# A nanobody against a transcobalamin-like domain

This site asks a binder to handle two kinds of chemistry at once. Greasy and aromatic side chains sit among loops rich in acidic residues, serine and glycine, where much of the available surface is backbone. A partner has to cover the nonpolar patches without leaving polar groups stranded.

The target is a transcobalamin-like C-terminal domain-containing protein from Bacillaceae, and the binder is a 122-residue nanobody.

Target sequence: MKKWLFSFLVVLVMLTGCANDGEGASSEVTDPIDVDIIISLDNDAERLVDETLTVNDGANLLEVLTDEYDIEKTADGFIQSIEGHAQTSSAFWLFDVNGAPSEVGAGDVELSDGDDIHFDLHEYEG

Starting nanobody: QVQLQESGGGLVQAGGSLRLSCAKSGRTFSIYLMGWFRQAPGKEREFVAAIFWKGGSTNYADSVKGRFTILRDKGMNTAYLQMNSLEPEDTAVYYCAAILINRETKKLSRFWGQGTQVTVSS

Co-folded model of the target and the binder:
């Protein structure tokens, strides 16, 4: 009884919340989760984006980013520019998932509730 | 110390194939990401292909997808770029690139190979 009523209330709240989603990752959010997105420059010296997005559980990270931000990428999903800041021969867009470098590209990340995503463009010295 | 040892470049006729290799040496770092960029005369250096070392996921520039294949041999710390159906527009210096993780500090660092010339004649 309580589980079914709770499920109906969650669906109703999500529909109301979608109206205020701020043109985010999806026009219809039916299984909502919250993810934190940070997009920064120079080892977090400047944050271009620092926000929480409401998206569907299991949403594709690259699709969410492309819907929300200005992304330039290859058709295969290799990110070349975020918010007008392009990679160079020595500066790359890499990202962490929950504090650890991602083991896969953004197009292969499925989002879960409470995920903390941090993209940073900086020069990598060797 | 880290070295990226490149090999496999050269001159080939259009329609031909070449295989580049890039071997990482040294014990201080582990591989996070390996790949290739290329630079043709008078052009900017451009992305070609990359592979995530642990997960094995790959990405390609649109101009090479379907013709080039990036592979890894984890035991040899070596990446390979198999280049098939080569075109004159593929003529460039090809640079191995690696993002490595310092095993102690966990910090990421970027390393370039010295580059190898690939020339595709018509």
């Amino acid at each position: 009884m309580k589980k079914w009523l709770f499920s109906f209330l969650v669906v109703l709240v999500m529909l109301t919340g979608c109206a205020n989603d701020g043109e985010g990752a999806s026009s219809e959010v039916t299984d909502p989760i919250d993810v934190d997105i940070i997009i920064s420059l120079d080892n977090d010296a400047e944050r271009l984006v620092d926000e929480t997005l409401t998206v569907n559980d299991g949403a594709n990270l690259l699709e969410v980013l492309t819907d929300e931000y200005d992304i330039e990428k290859t058709a295969d999903g290799f990110i070349q520019s975020i918010e007008g800041h392009a990679q160079t021969s020595s500066a790359f867009w890499l990202f962490d998932v929950n504090g650890a470098p991602s083991e896969v590209g953004a197009g292969d990340v499925e989002l879960s509730d409470g995920d903390d995503i941090h993209f940073d463009l900086h020069e990598y010295e060797g | 110390q880290v070295q990226l040892q490149e090999s496999g470049g050269g001159l080939v006729q259009a329609g031909g194939s070449l295989r580049l290799s890039c071997a990482k040496s040294g014990r201080t770092f582990s591989i996070y990401l390996m790949g290739w960029f290329r630079q043709a005369p008078g052009k900017e250096r451009e992305f070609v292909a990359a592979i995530f070392w642990k997960g094995g996921s790959t990405n390609y520039a649109d101009s090479v997808k379907g013709r080039f294949t990036i592979l890894r041999d984890k035991g040899m710390n070596t990446a390979y770029l198999q280049m098939n159906s080569l075109e004159p527009e593929d003529t460039a210096v090809y640079y191995c690139a690696a993002i490595l993780i310092n095993r102690e500090t966990k910090k990421l660092s970027r390393f370039w190979g010295q580059g190898t010339q690939v020339t595709v004649s018509s």

Residues are numbered sequentially along each chain, with no antibody numbering scheme. All structures and outcomes here are computed predictions, and none has been confirmed by experiment. Each variant is compared with the working design, the best one so far, which at first is the starting nanobody.

## CDR1 and CDR2 along the target's loops

Y32G, in CDR1, ranks far worse. The binder's Tyr32 lies against the target's Leu94, Pro101 and Ser102 and hydrogen-bonds to the Ser102 backbone. With glycine, no reliable bound arrangement is predicted, so there are no new contacts to compare. Losing the ring and loosening the loop could both contribute.

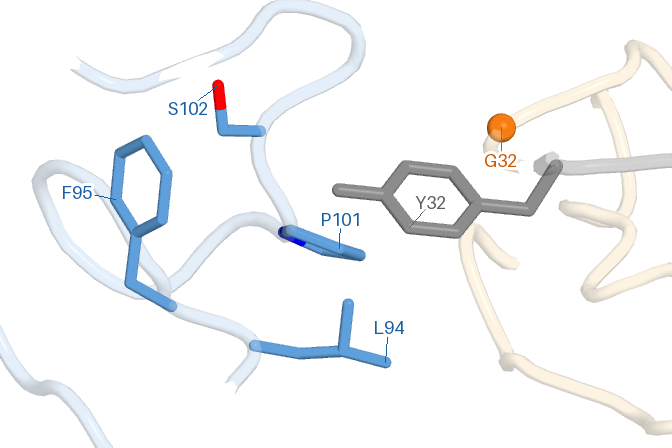
Close-up of Y32G with target Leu94, Phe95, Pro101 and Ser102, showing the old side chain in gray, the new in orange and target residues in blue. Throughout, dashed lines are the polar contacts of just the one model drawn; a bond that most other predictions lack is treated as absent in the text.

N59F, in CDR2, ranks better and becomes the working design. Asparagine touches the target's Phe78 and hydrogen-bonds to its Asp76 backbone. Phenylalanine gives up that bond but spreads across Asp76, Gly77, Phe78 and Gly105. Glycines leave backbone exposed, which probably offers the ring a flat resting place. Elsewhere, binder Arg110 gains a hydrogen bond to the backbone of target Ser89.

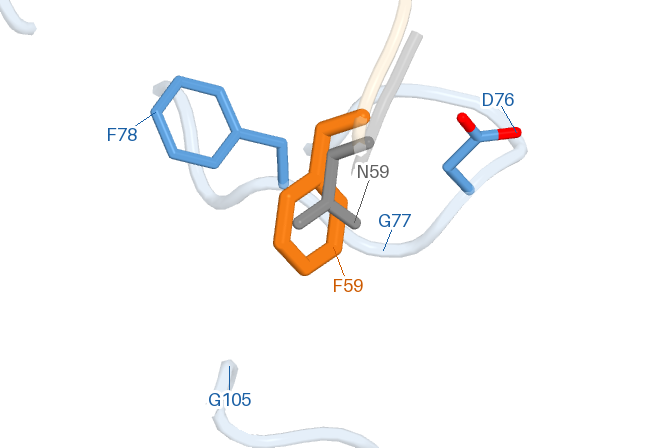
N59F beside target Asp76, Gly77, Phe78 and Gly105.

With F52Y, also in CDR2, the design ranks far better, and the swap is carried forward. Both rings rest on the target's Glu103, Val104 and Gly105. Binder Ser57 gains a hydrogen bond to the Gly105 backbone, while binder Lys65 loses its salt bridge to target Asp76 and binder Ile99 leaves target Leu94. The added hydroxyl may suit this polar loop, but the contacts do not explain so large a gain.

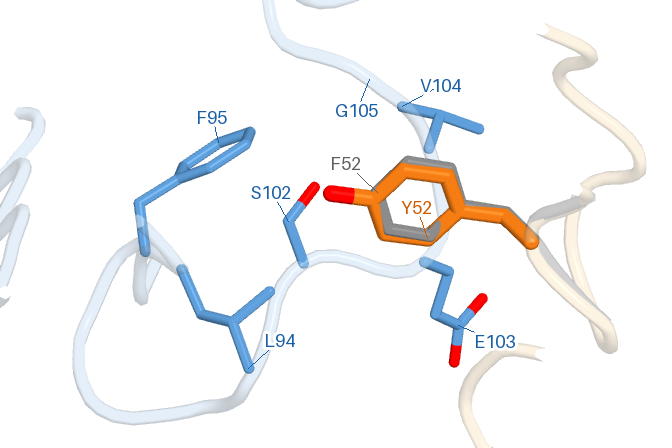
F52Y with target Leu94, Phe95 and Ser102 through Gly105.

G55N, further along CDR2, ranks far worse. In the working design, Gly55 forms a backbone-to-backbone hydrogen bond with the target's Glu103, whereas asparagine only grazes Glu103 and Val104. Binder Ser57 also loses its bond to target Gly105, although the Lys65 salt bridge returns. Glycine can adopt backbone angles that other residues resist, and this loop may depend on that.

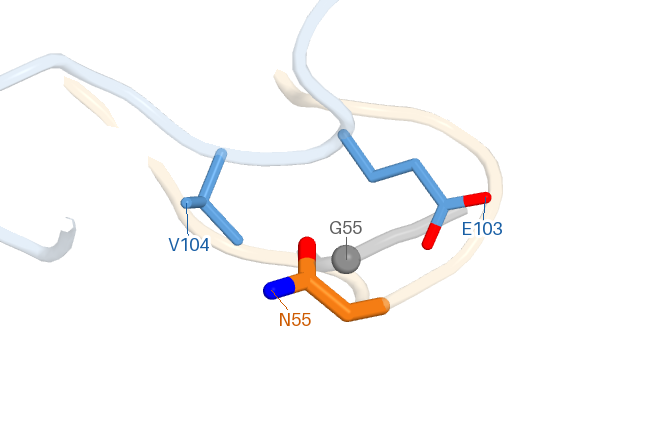
G55N next to target Glu103 and Val104.

Back in CDR1, Y32N ranks worse. Asparagine keeps the hydrogen bond to the target's Ser102 backbone but loses tyrosine's packing, and binder Ser57 lets go of target Gly105. Binder Ile99 and Leu108 pick up contacts with target Leu94 and Pro101, respectively, without making up the difference. The hydrogen bond alone seems unable to replace the ring.

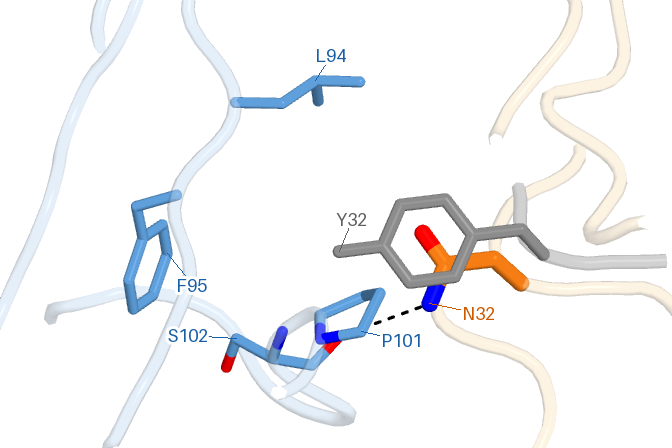
Y32N among target Leu94, Phe95, Pro101 and Ser102.

## CDR3 and the target's C-terminal end

L108Y, in CDR3, ranks far worse. The binder's leucine rests against target Tyr124. Tyrosine keeps that contact and also reaches target Pro101, and the binder's Lys65 salt bridge reappears. These additions do not account for the drop. The larger, stiffer side chain may simply fit poorly, a reminder that touching more of a target need not help.

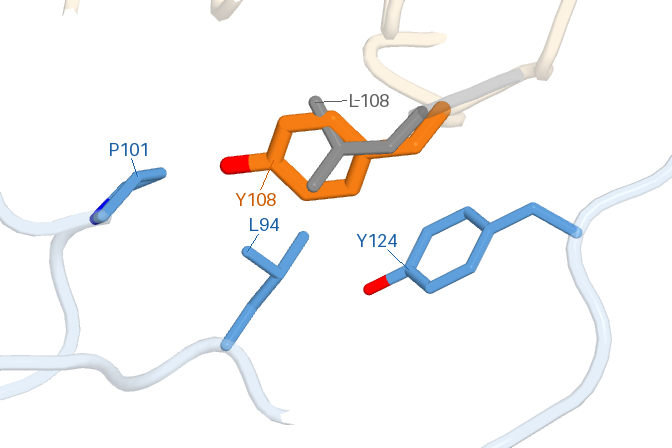
L108Y with target Leu94, Pro101 and Tyr124.

The CDR3 swap R110Q ranks better and joins the working design. Arginine lies against the target's Phe92 and Tyr124 while its backbone pairs with Glu125 and Gly126. Glutamine keeps both aromatic contacts, shifts the backbone pairing to Tyr124 and Gly126, and hydrogen-bonds to the target's Ser89 backbone. Arginine has no salt bridge here, so a shorter, neutral side chain may be easier to accommodate beside the rings.

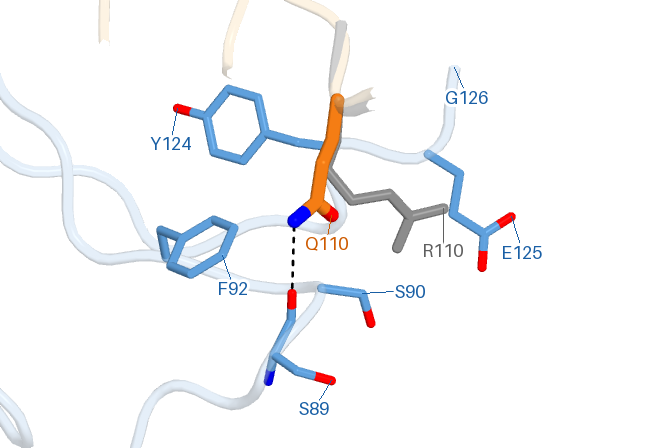
R110Q with target Ser89, Ser90, Phe92 and Tyr124 through Gly126.

## CDR2, CDR1 and the acidic flank

S57D, in CDR2, ranks worse. The binder's serine touches target Val104 and hydrogen-bonds to both the Gly105 backbone and the target's Asp108. Aspartate retains the first two contacts but puts a negative charge near Asp108. Trading a hydrogen bond for repulsion between like charges is the likely cost.

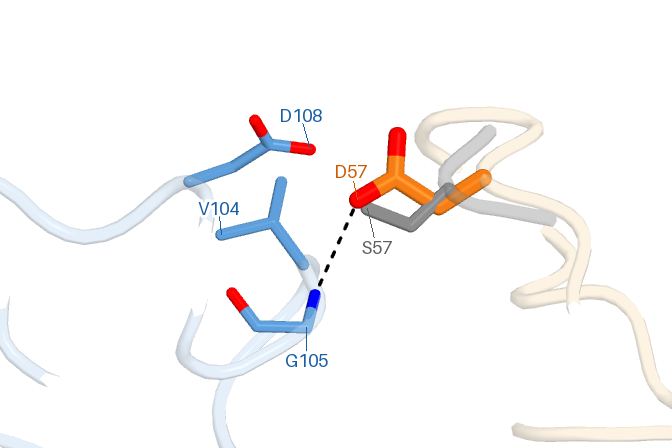
S57D near target Val104, Gly105 and Asp108.

F59N restores the starting residue and ranks far worse. Where phenylalanine covers the target's Asp76, Gly77, Phe78 and Gly105, asparagine touches only Phe78, and it does not recover its original hydrogen bond. The ring's broad coverage therefore seems to matter even with positions 52 and 110 changed.

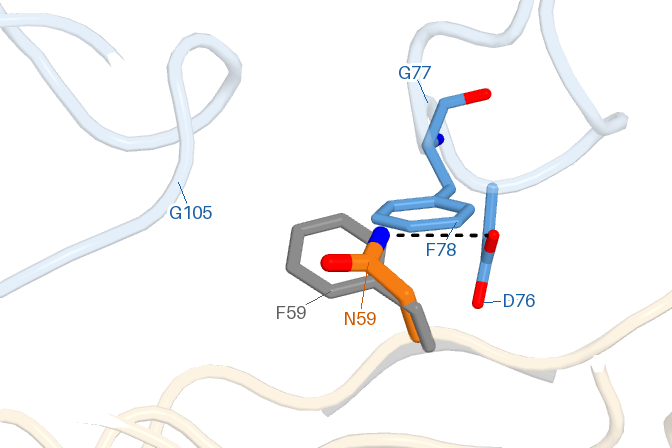
F59N beside target Asp76, Gly77, Phe78 and Gly105.

Y52F, another reversal, ranks worse. The ring still sits on the target's Glu103, Val104 and Gly105, but binder Ser57 slips off Val104. Comparisons in both directions favor tyrosine and both involve Ser57, suggesting that the hydroxyl helps indirectly, by seating CDR2.

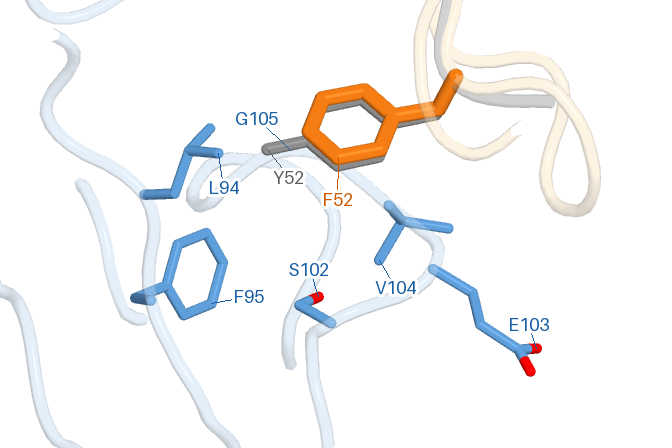
Y52F with target Leu94, Phe95 and Ser102 through Gly105.

Y32S gives a design that ranks worse. Serine has a hydroxyl, as tyrosine does, but is apparently too short to use it here: it holds no lasting contact with the target's Leu94, Pro101 or Ser102. Binder Ile99 gains contact with Leu94, while binder Ser57 loses target Val104.

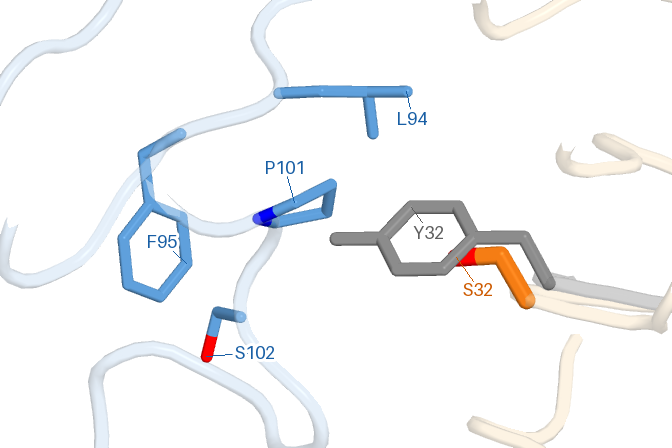
Y32S among target Leu94, Phe95, Pro101 and Ser102.

Y52R ranks far worse. A positive charge might look attractive near the target's Glu103, but with arginine the prediction finds no trustworthy placement for the nanobody. A flexible, charged chain is probably a poor substitute for a flat ring lying along Glu103, Val104 and Gly105.

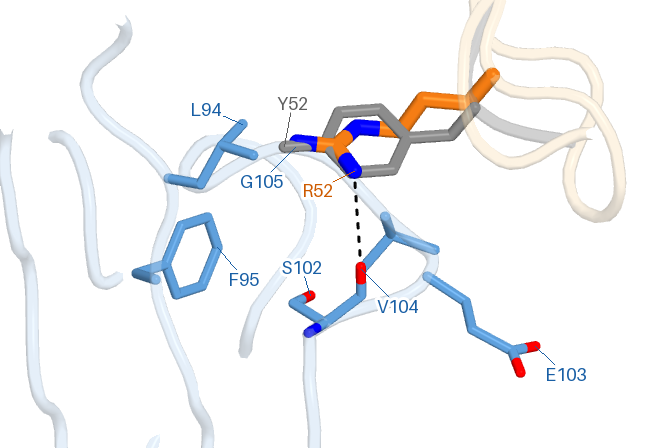
Y52R with target Leu94, Phe95 and Ser102 through Gly105.

## Around the target's central strands

Q110L ranks about the same, so glutamine stays. Leucine loses the hydrogen bond to target Ser89 but touches Ser90, keeps Phe92 and Tyr124, and pairs its backbone with Glu125 and Gly126, as arginine did. The Ser89 bond thus looks dispensable. What glutamine and leucine share is moderate size and no charge.

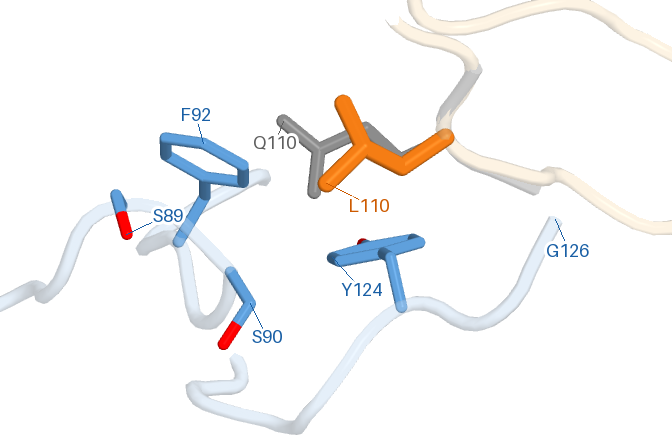
Q110L with target Ser89, Ser90, Phe92, Tyr124 and Gly126.

With Y32A, the design ranks worse. Alanine's methyl group keeps none of tyrosine's contacts with the target's Leu94, Pro101 and Ser102, though binder Ile99 again meets Leu94. Small residues fall short here whether polar or not, which points to the reach and surface of the ring.

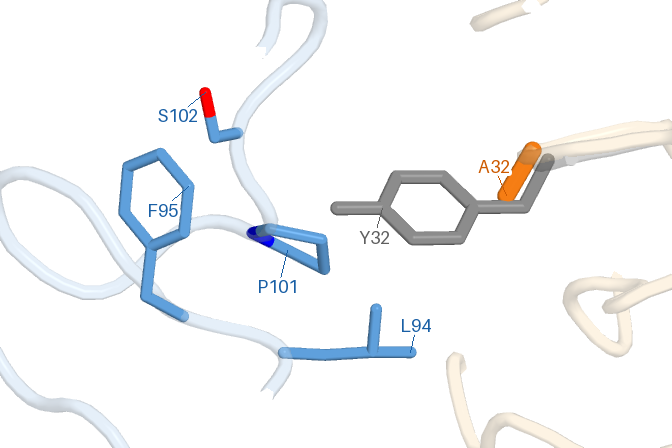
Y32A among target Leu94, Phe95, Pro101 and Ser102.

Y52W ranks far worse. Tryptophan keeps tyrosine's three target contacts and extends to Leu94, Phe95 and Ser102, but binder Ser57 loses both its packing on target Val104 and its bond to Gly105. The double ring may prop CDR2 away from the target, so being aromatic is not sufficient at this position.

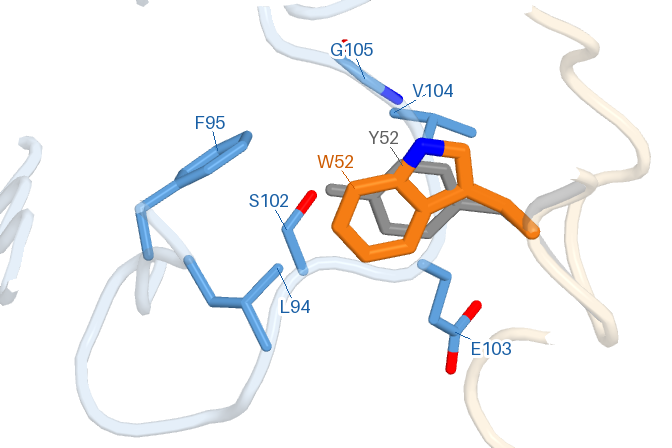
Y52W with target Leu94, Phe95 and Ser102 through Gly105.

F111Y, in CDR3, leaves the ranking essentially unchanged and is not kept. Either ring lies against Gly126, the target's terminal residue. The added hydroxyl finds no target partner and may just face solvent.

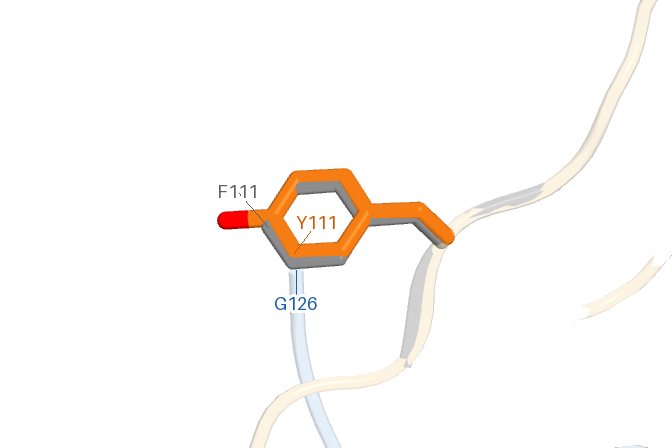
F111Y against target Gly126.

## The CDR2 turn beside target Glu103

G55F ranks worse. Phenylalanine leans on the target's Glu103 but loses glycine's backbone hydrogen bond to it. Binder Lys54 also loses its salt bridge to Glu103, and binder Ser57 comes away from target Val104 and Gly105. One added side chain appears to unsettle the neighboring stretch of loop.

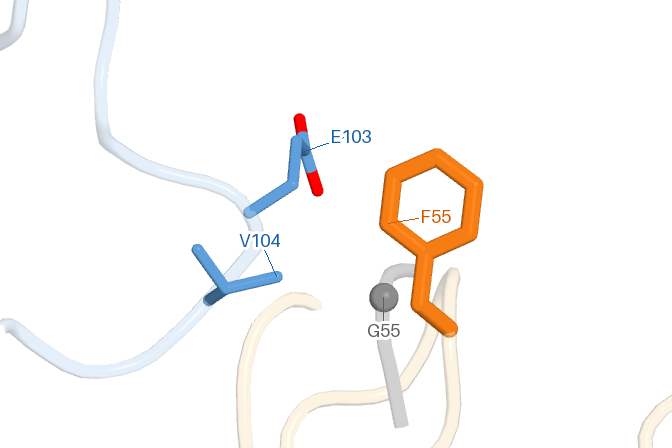
G55F next to target Glu103 and Val104.

G55S also ranks worse. Serine makes a hydrogen bond to the target's Glu103 backbone in place of glycine's backbone pairing, yet binder Ser57 loses its contacts with target Val104, Gly105 and Asp108. All three replacements for Gly55 break the bond from Ser57 to Gly105, so loop shape is a likelier explanation than bulk alone.

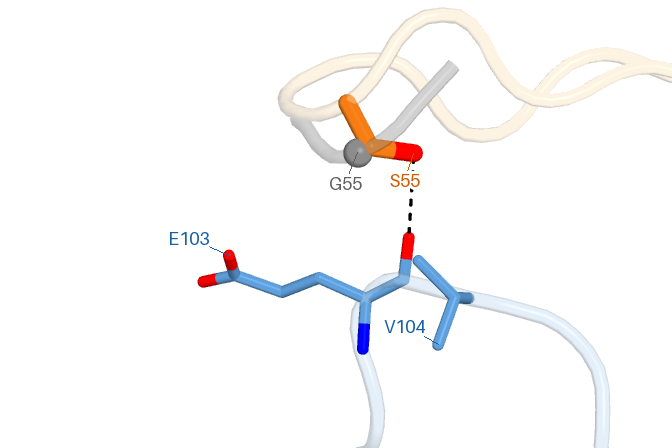
G55S next to target Glu103 and Val104.

## What this target wants from a binder

The best design overall carries F52Y+N59F+R110Q. It ranks far better than the starting nanobody, and its interface is predicted with confidence.

Final nanobody: QVQLQESGGGLVQAGGSLRLSCAKSGRTFSIYLMGWFRQAPGKEREFVAAIYWKGGSTFYADSVKGRFTILRDKGMNTAYLQMNSLEPEDTAVYYCAAILINRETKKLSQFWGQGTQVTVSS

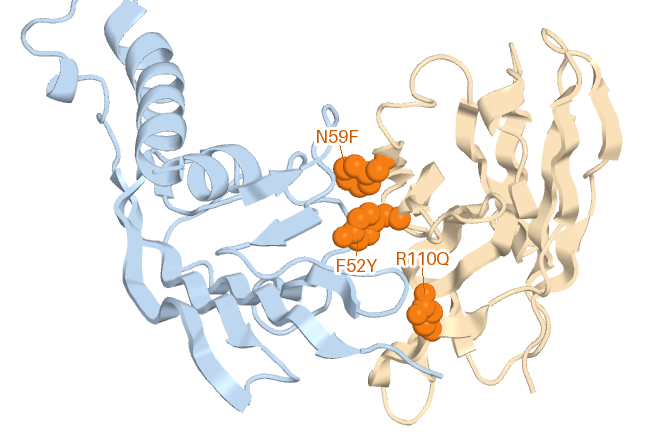
The whole final complex, with the target in pale blue, the binder in pale orange and side chains that differ from the start as orange spheres.

The predictions favor three well-fitted rings on the binder: Tyr32 against target Leu94, Pro101 and Ser102; Tyr52 along target Glu103 to Gly105; and Phe59 over target Asp76 to Phe78 and Gly105. In CDR2 they also favor glycine at 55 and a small hydrogen-bond donor, serine, at 57, which together hold the loop against the target's backbone.

In CDR3, they favor leucine over tyrosine at 108 and a medium-sized neutral residue, glutamine or leucine, at 110, beside target Phe92 and Tyr124. Position 111 accepts phenylalanine or tyrosine. The binder's framework residues Phe37, Phe47 and Trp112 also pack against the target, and its Lys54 and Lys65 form salt bridges, but none of these is varied, so their importance is untested.

The predictions argue against shrinking binder positions 32 or 59, adding a side chain at 55, putting arginine or tryptophan at 52, and placing an acid near the target's Asp108. Added bulk is favored where it covers open surface, and disfavored where it disturbs the hydrogen bonds of CDR2.